The target was the DinB-like domain-containing protein from Bacillales.

Target sequence: MNAKELILLDLKETRRRFLKAVDGIPDEYLPWKPDAGALSIGHMIRHVLLHDYSWFMILTEQRLPTEEEKNPLWEVPYTSVQDEITHSSIYHEQFISYVESLDIADFASKLIQWPHRPIERYLGDALERKSYHDAVHTGQLLQYLRMLQLDRPDIWD

Starting minibinder: SNFMSDEELRERARHLAKAILKIKYRRSKVEMFVEESLDFEIIDPPPETKRRLVQLVREELDRREQ

Structure prediction before any mutation:
């Protein structure tokens, strides 16, 4: 398994495990949050699922999406877990296709300029951080489910 | 604050303001932009720190318009 195959496996498996945690959440819990400053369940789900689009724009154009590019996706009410999954699937497919197209030699040599911080990251580092981000939020979501006494799926499979 | 120094907050605010101007985000959306940037980086600061950061971003945007 080469480095690109490994990163693709990690990205796909981390997303699959996040979706497994999300799939069983009843829609009435979408507005719930542990305190006034936290992300709600609905907000956290959308944040993780649409992160693929933001990360794609950073890696390809070294900028964040404009308000017009993201507004119809990110400002609609949170009403359905299945709708959140369905609306985001094209961006996940786009991101995976992008990673599949990459030259493995660029992972350790191509620097990505971060749009809102004075930081450059190697492409391989940026890709690994993407799956790390999904995994951290998966853990936060599982803790929300625990606090609500909802079932937590086996994501260690 | 315990979470970030005032100098760290000011540095962050300068870069957030530059990013806002580059993508022409509306001034009414600055708070949402700041909150999403913190979530994007898996940063969950105390509410007072979030408010301070938003204030500093607005000040930096005002400074750059003059």
């Amino acid at each position: 398994m080469n480095a690109k195959e490994l990163i693709l496996l990690d990205l796909k498996e981390t997303r699959r495990r996040f979706l497994k945690a999300v799939d069983g959440i009843p829609d009435e819990y979408l507005p719930w949050k542990p305190d006034a400053g936290a992300l709600s369940i609905g907000h956290m789900i959308r944040h993780v699922l649409l992160h693929d689009y933001s990360w794609f724009m950073i890696l390809t154009e070294q900028r964040l999406p404009t308000e017009e590019e993201k507004n119809p996706l990110w400002e609609v009410p949170y009403t359905s877990v299945q709708d959140e999954i369905t609306h985001s699937s094209i961006y996940h497919e786009q991101f995976i296709s992008y990673v599949e197209s990459l030259d493995i030699a660029d992972f350790a040599s191509k620097l990505i300029q971060w749009p809102h911080r004075p930081i450059e990251r190697y492409l391989g580092d940026a890709l690994e951080r993407k799956s790390y981000h999904d995994a951290v939020h998966t853990g936060q979501l599982l803790q929300y489910l625990r606090m609500l006494q909802l079932d937590r799926p086996d994501i260690w499979d | 604050s315990n979470f970030m120094s005032d100098e760290e907050l000011r540095e962050r605010a300068r870069h957030l303001a530059k990013a806002i101007l580059k993508i022409k985000y509306r001034r009414s959306k600055v708070e949402m932009f700041v909150e999403e940037s913190l979530d994007f980086e898996i940063i969950d600061p105390p509410p007072e720190t979030k408010r301070r950061l938003v204030q500093l971003v607005r000040e930096e945007l005002d400074r750059r318009e003059q």

All structures and binding outcomes here were computed predictions, and none was measured.

E41D, applied to the starting binder, yielded equivalent predicted binding. In helix 2, Glu41 had hydrogen-bonded to the target's His116 and formed a salt bridge with its Arg117. The shorter aspartate kept the hydrogen bond but lost the bridge, suggesting that this ion pair contributed little. The start remained the working design.

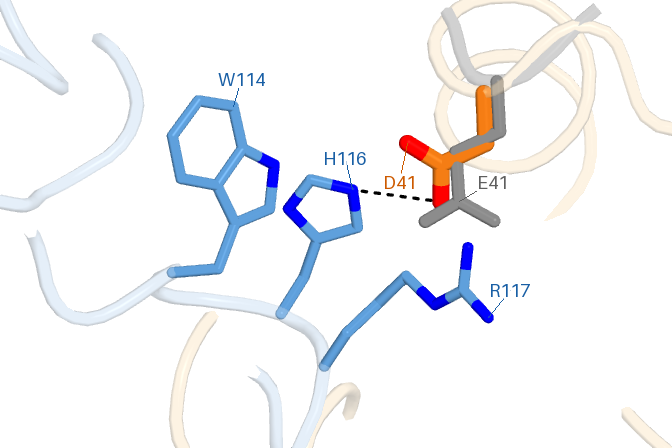
E41D is shown with the old side chain in gray, the new one in orange, and target Trp114, His116 and Arg117 in blue. Dashes in these pictures mark polar contacts in a single prediction; only those that persist from model to model count as bonds in the text.

When introduced into the working design, I42S impaired predicted binding. Ile42, in a binder loop, had rested against target His133 and Val136, whereas the serine variant could not be placed reliably. A small polar side chain probably could not cover that partly nonpolar patch.

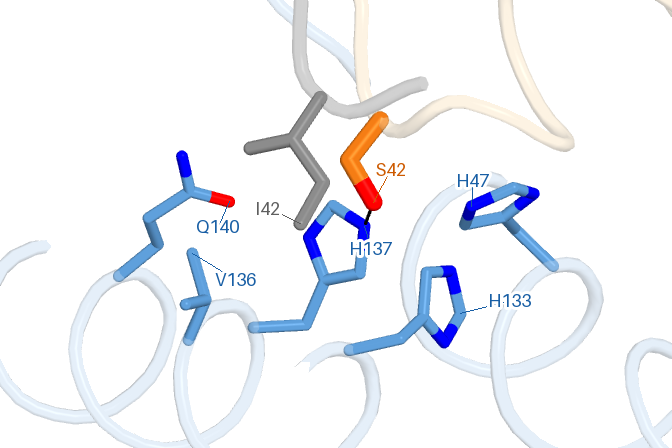
I42S is shown with target His133, Val136 and His137.

For F40Y, the computed verdict was neutral. Phe40 in helix 2 had nestled among target His51, Trp55, Ile58 and His116. Tyrosine found no consistent partner, and binder Glu41 lost its hydrogen bond to target His116. The contacts did not explain why these losses cost so little, and phenylalanine was retained.

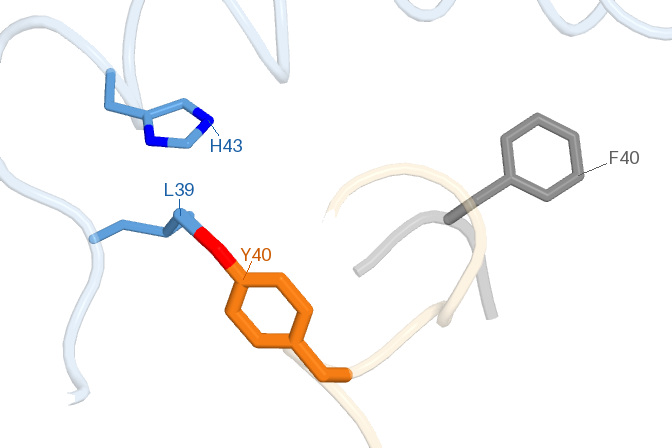
F40Y appears with target Leu39 and His43, the old binder superimposed on the new pose.

The binder bearing F33P was predicted to engage the target less tightly than the working design. Phe33 had leaned on target Leu64, and with proline the binding mode became uncertain. Proline removed both the aromatic ring and a backbone hydrogen-bond donor within helix 2, so lost packing or a distorted helix could have been responsible.

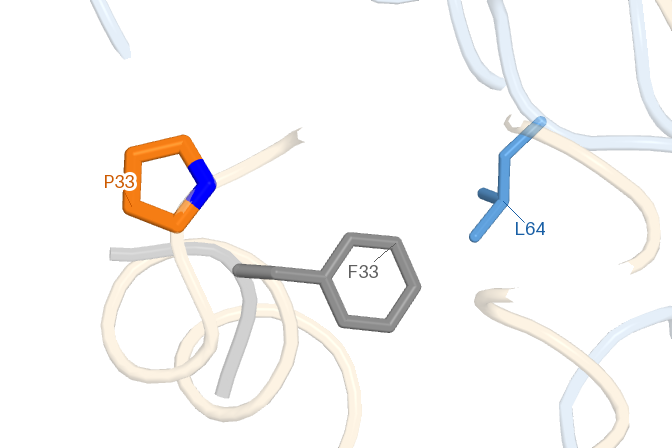
F33P is overlaid on the earlier pose beside target Leu64.

A19L+I42S yielded a looser binder in the prediction. Ala19 in helix 1 had touched target His116, but no dependable structure showed how leucine would sit there. Since I42S had already been harmful alone, the loss could not be pinned on A19L.

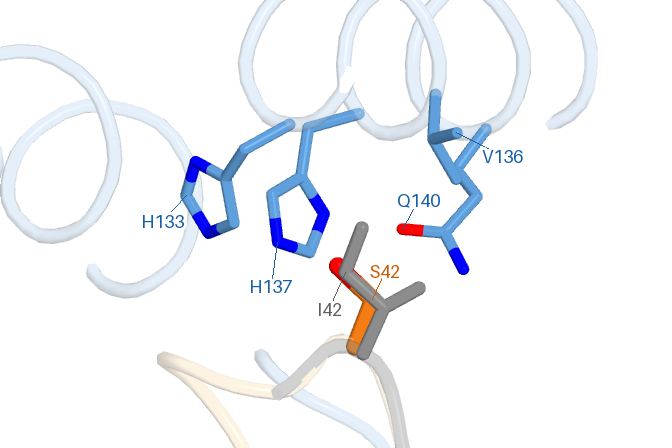
I42S is overlaid on the earlier pose with target His133, Val136, His137 and Gln140.

Introducing K29G+K50M impaired modelled binding and left the binder's placement unresolved. Its loop residue Lys29 had paired with target Glu75, while Lys50 in helix 3 had hydrogen-bonded to the backbone of target Gly37. Neither replacement offered an amino group for those contacts, and glycine may also have loosened the loop, but the two effects could not be separated.

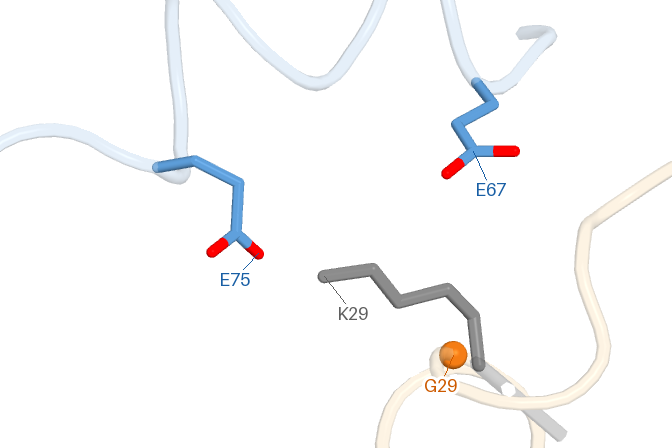
K29G is shown with target Glu67 and Glu75.

With R26K, the predicted binding verdict was neutral. In the binder's loop, lysine lay against target Glu67 and formed a salt bridge with it, just as Arg26 had. Either long, positively charged side chain seemed to serve, and arginine stayed.

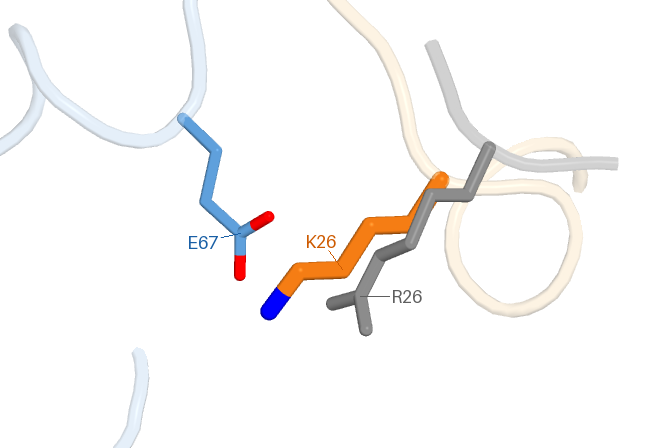
R26K appears beside target Glu67.

The Y25F variant was expected to engage the target about as tightly as the working design and was not adopted. The ring at this loop position still lay across target Glu67 and Lys70, although the hydrogen bond to Lys70 was gone. The tyrosine hydroxyl therefore looked dispensable.

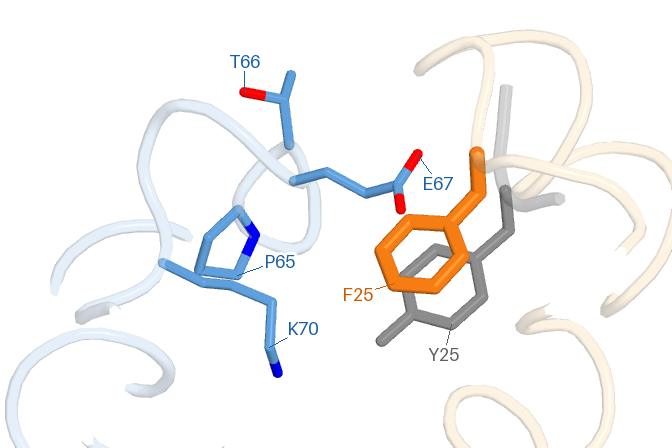
Y25F is shown with target Pro65, Thr66, Glu67 and Lys70.

I42T, applied to the working design, gave weaker predicted binding, with no well-defined arrangement to replace isoleucine's packing against target His133 and Val136. Threonine shared isoleucine's beta branching but was smaller and polar, so branching alone appeared insufficient.

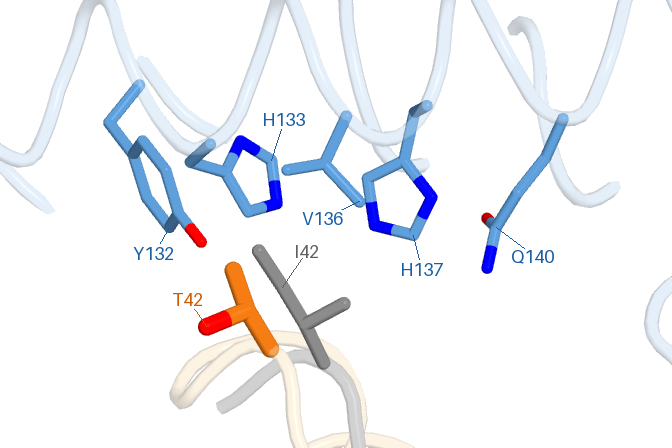
I42T is shown with target Tyr132, His133, Val136 and His137.

When introduced together, L16K+I42N impaired computed binding, and the complex could not be modelled with confidence. Leu16 in helix 1 had packed against target His116, so both swaps put polar groups where hydrocarbon had met the target. Asparagine fitted the pattern at binder position 42, though the lysine may have contributed.

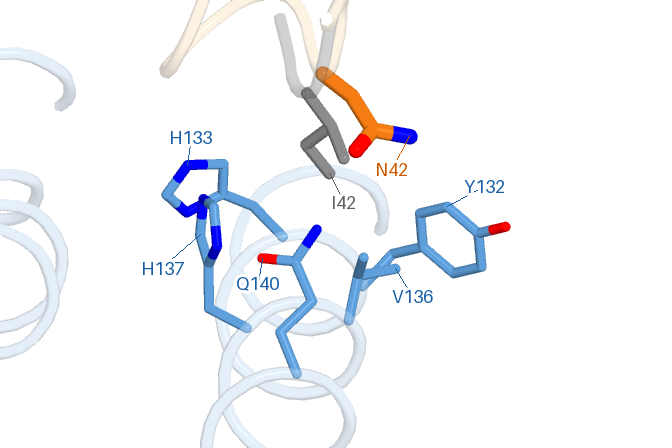
I42N is overlaid on the earlier pose with target Tyr132, His133, Val136 and His137.

For H15F+M32Q, the modelled verdict was neutral. In helix 1, Phe15 kept histidine's contacts with target Arg117 and Pro118 and added His116. In helix 2, Gln32 hydrogen-bonded to target Glu75, which methionine had only grazed. The extra contacts brought no net benefit, and neither swap was kept.

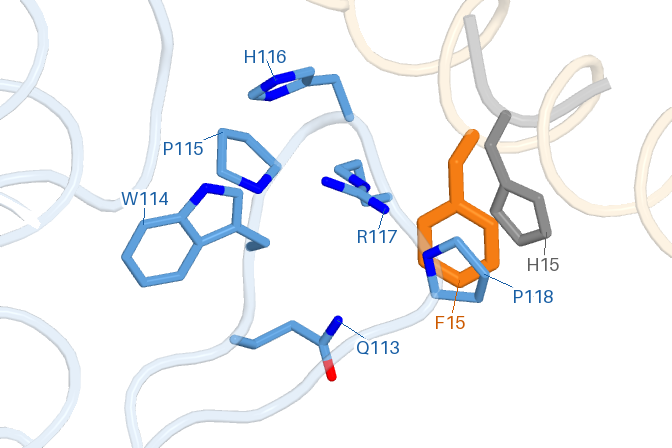
H15F appears beside the target stretch from Gln113 to Pro118.

The binder bearing E11D was predicted to hold the target about as tightly as the working design. Both acids at this helix 1 position merely brushed target Pro118, so shortening the side chain presumably disturbed little.

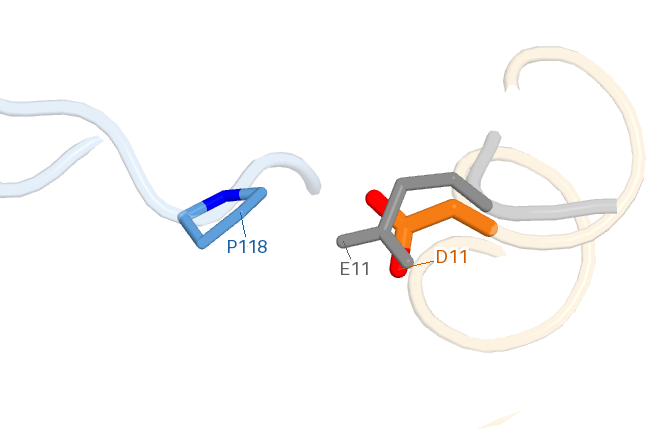
E11D is shown beside target Pro118.

D39Y+K50S yielded a binder computed to be equivalent to the working design. Asp39 in helix 2 had contacted target Leu39 and His47, with a backbone hydrogen bond to the latter. Tyrosine preserved these, reached target Met44, and added hydrogen bonds with target Leu39 and His137, both involving backbone atoms. Binder Ser50, meanwhile, lost lysine's link to target Gly37. A gain and a loss may have cancelled, or both may have been minor.

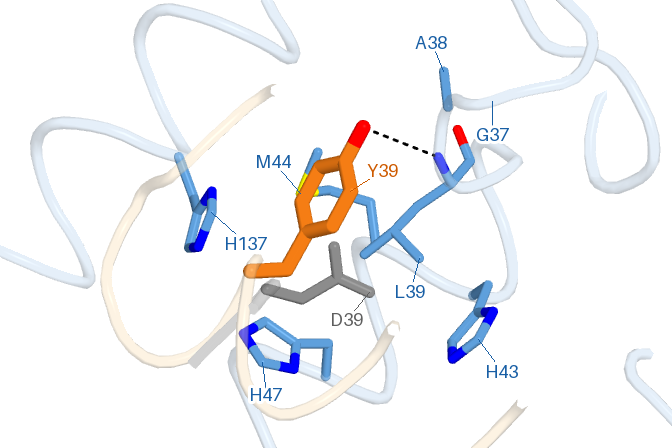
D39Y is shown with target Leu39, Met44, His47 and His137.

Introducing D39T had no appreciable effect on predicted binding. Threonine still touched target Leu39 and His47 but lacked the backbone hydrogen bond, while binder Ile23 picked up target Pro65. A negative charge seemed unnecessary at binder position 39. The working design was still the starting sequence.

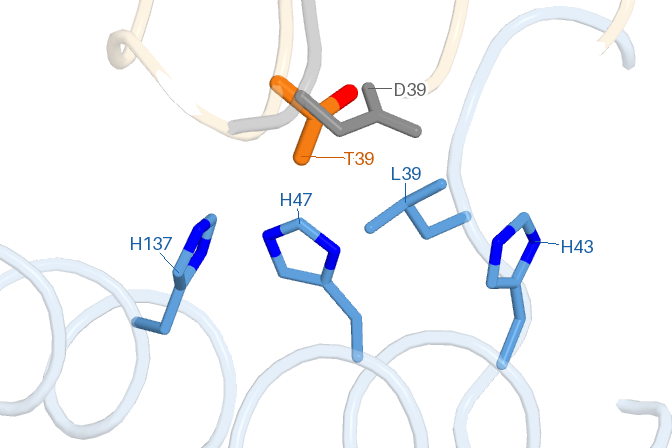
D39T appears with target Leu39, His43, His47 and His137.

For D39W+I42L, the predicted verdict was favorable, and this variant became the working design. Binder Trp39 lay against target Leu39 and His137 and retained the backbone hydrogen bond to His47. Binder Leu42 kept isoleucine's partners, target His133 and Val136, and extended to Tyr132 and His137. Elsewhere, binder Lys29 gained a salt bridge to target Glu67 and a hydrogen bond to Asn71, while binder Glu41 lost its hydrogen bond to target His116. Broader nonpolar coverage of the target helix carrying His137 plausibly explained the gain, but neither swap was tested alone.

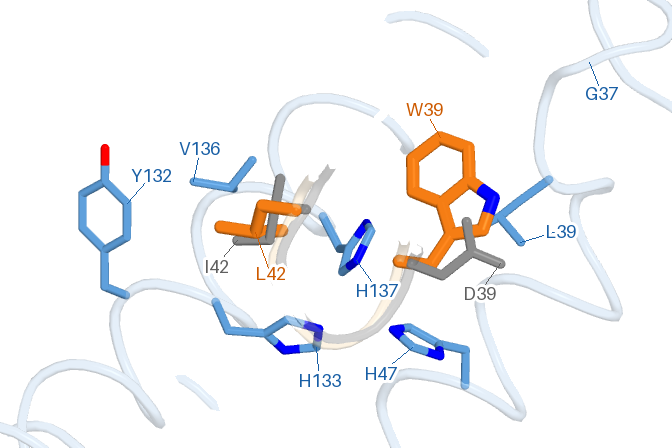
D39W+I42L is shown with target Leu39, His47, Tyr132, His133, Val136 and His137.

With M32F added, the binder was predicted to engage the target more tightly than the working design, and the swap was carried forward. Met32 in helix 2 had been resting on target Glu75, whereas phenylalanine settled against Trp74. Binder Glu36 also gained contact with that tryptophan, and binder Ile23 with target Pro65, although binder Lys29 gave up its newly acquired contacts. The target's indole probably made a better partner for a nonpolar side chain than the glutamate had.

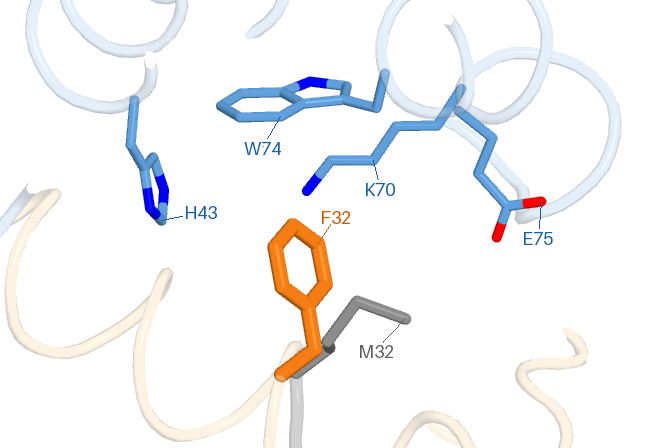
M32F is shown with target His43, Lys70, Trp74 and Glu75.

F40Q, applied to this working design, yielded a far looser predicted binder with no trustworthy placement on the target. Binder Phe40 had filled the site formed by target His51, Ser54, Trp55, Ile58 and His116. Given that tyrosine had been tolerated in the starting sequence, the damage likely came from exchanging an aromatic ring for a flexible polar amide.

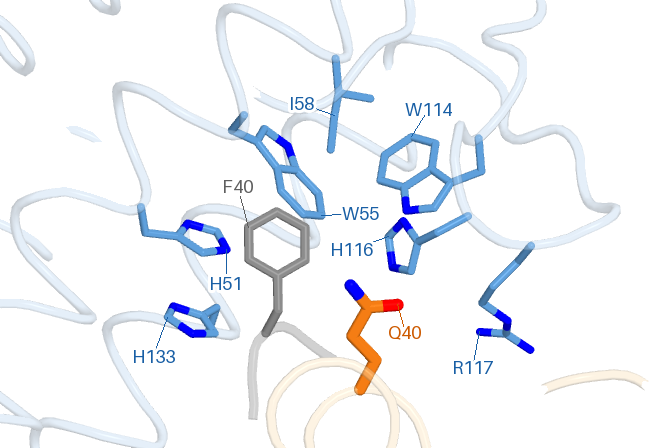
F40Q is overlaid on the earlier pose with target His51, Trp55, Ile58 and His116.

When introduced into the working design, R12Y+R26L severely impaired modelled binding. Arg12 in helix 1 had lain against the like-charged target Arg117, and tyrosine removed that pairing but only skimmed His116 and Arg117. Binder Leu26 still touched target Glu67 but lost arginine's salt bridge and backbone hydrogen bond to it. As lysine had been tolerated there, the missing positive charge was a reasonable suspect, although this variant did not isolate it.

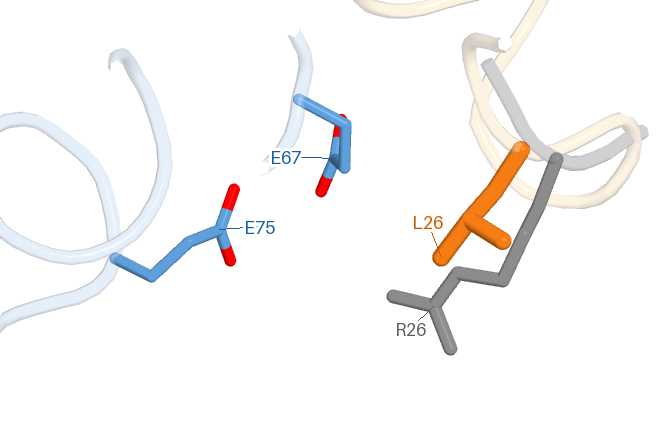
R26L appears with target Glu67 and Glu75.

For R12W, the computed verdict was strongly favorable, and the swap was kept. Like arginine, tryptophan packed against target Arg117, but it carried no repelling charge and also hydrogen-bonded to the backbone of target His116. One helical turn away, binder His15 gained hydrogen bonds to the backbone of target Trp114 and Pro115 and packed against that proline. These gains apparently outweighed the contacts lost by binder Ala19, Trp39 and Phe40 with target His116, His137 and Ser54, respectively. Tyrosine had also removed the charge without making such contacts, so the indole's size and NH donor may have mattered too.

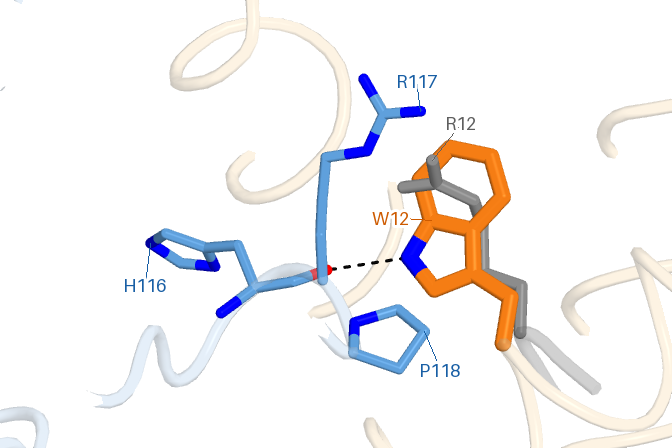
R12W is shown with target His116, Arg117 and Pro118.

The best design overall carried R12W+M32F+D39W+I42L and was predicted to bind far better than the start, with a confidently modelled interface.

Final sequence: SNFMSDEELREWARHLAKAILKIKYRRSKVEFFVEESLWFELIDPPPETKRRLVQLVREELDRREQ

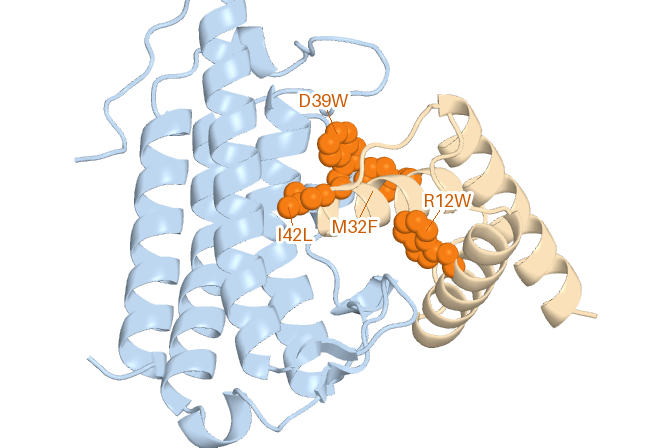
The whole final complex is shown with the target in pale blue, the binder in pale orange, and side chains that differ from the start as orange spheres.

Taken together, the predictions favored large aromatic and nonpolar side chains on the binder, supported by selected polar contacts. The target loop from Trp114 to Pro118 was best met by binder Trp12 and His15, which combined packing with hydrogen bonds to its backbone. Along helix 2, the preferred residues were Phe32 against target Trp74, Phe33 against target Leu64, and an aromatic at position 40, where phenylalanine met target His51, Trp55, Ile58 and His116. Binder Trp39 and Leu42 were favored as a pair, the former finally resting on target Ala38 and Leu39 and the latter on target Tyr132, His133, Val136 and His137. A positive charge at binder position 26, facing target Glu67 and Glu75, appeared worth preserving.

The predictions argued against small polar residues at binder position 42, glutamine at 40, proline at 33, arginine at 12 beside the target's Arg117, and the combination K29G+K50M. Conservative swaps at binder positions 11, 25, 26 and 41 left predicted binding much as it was.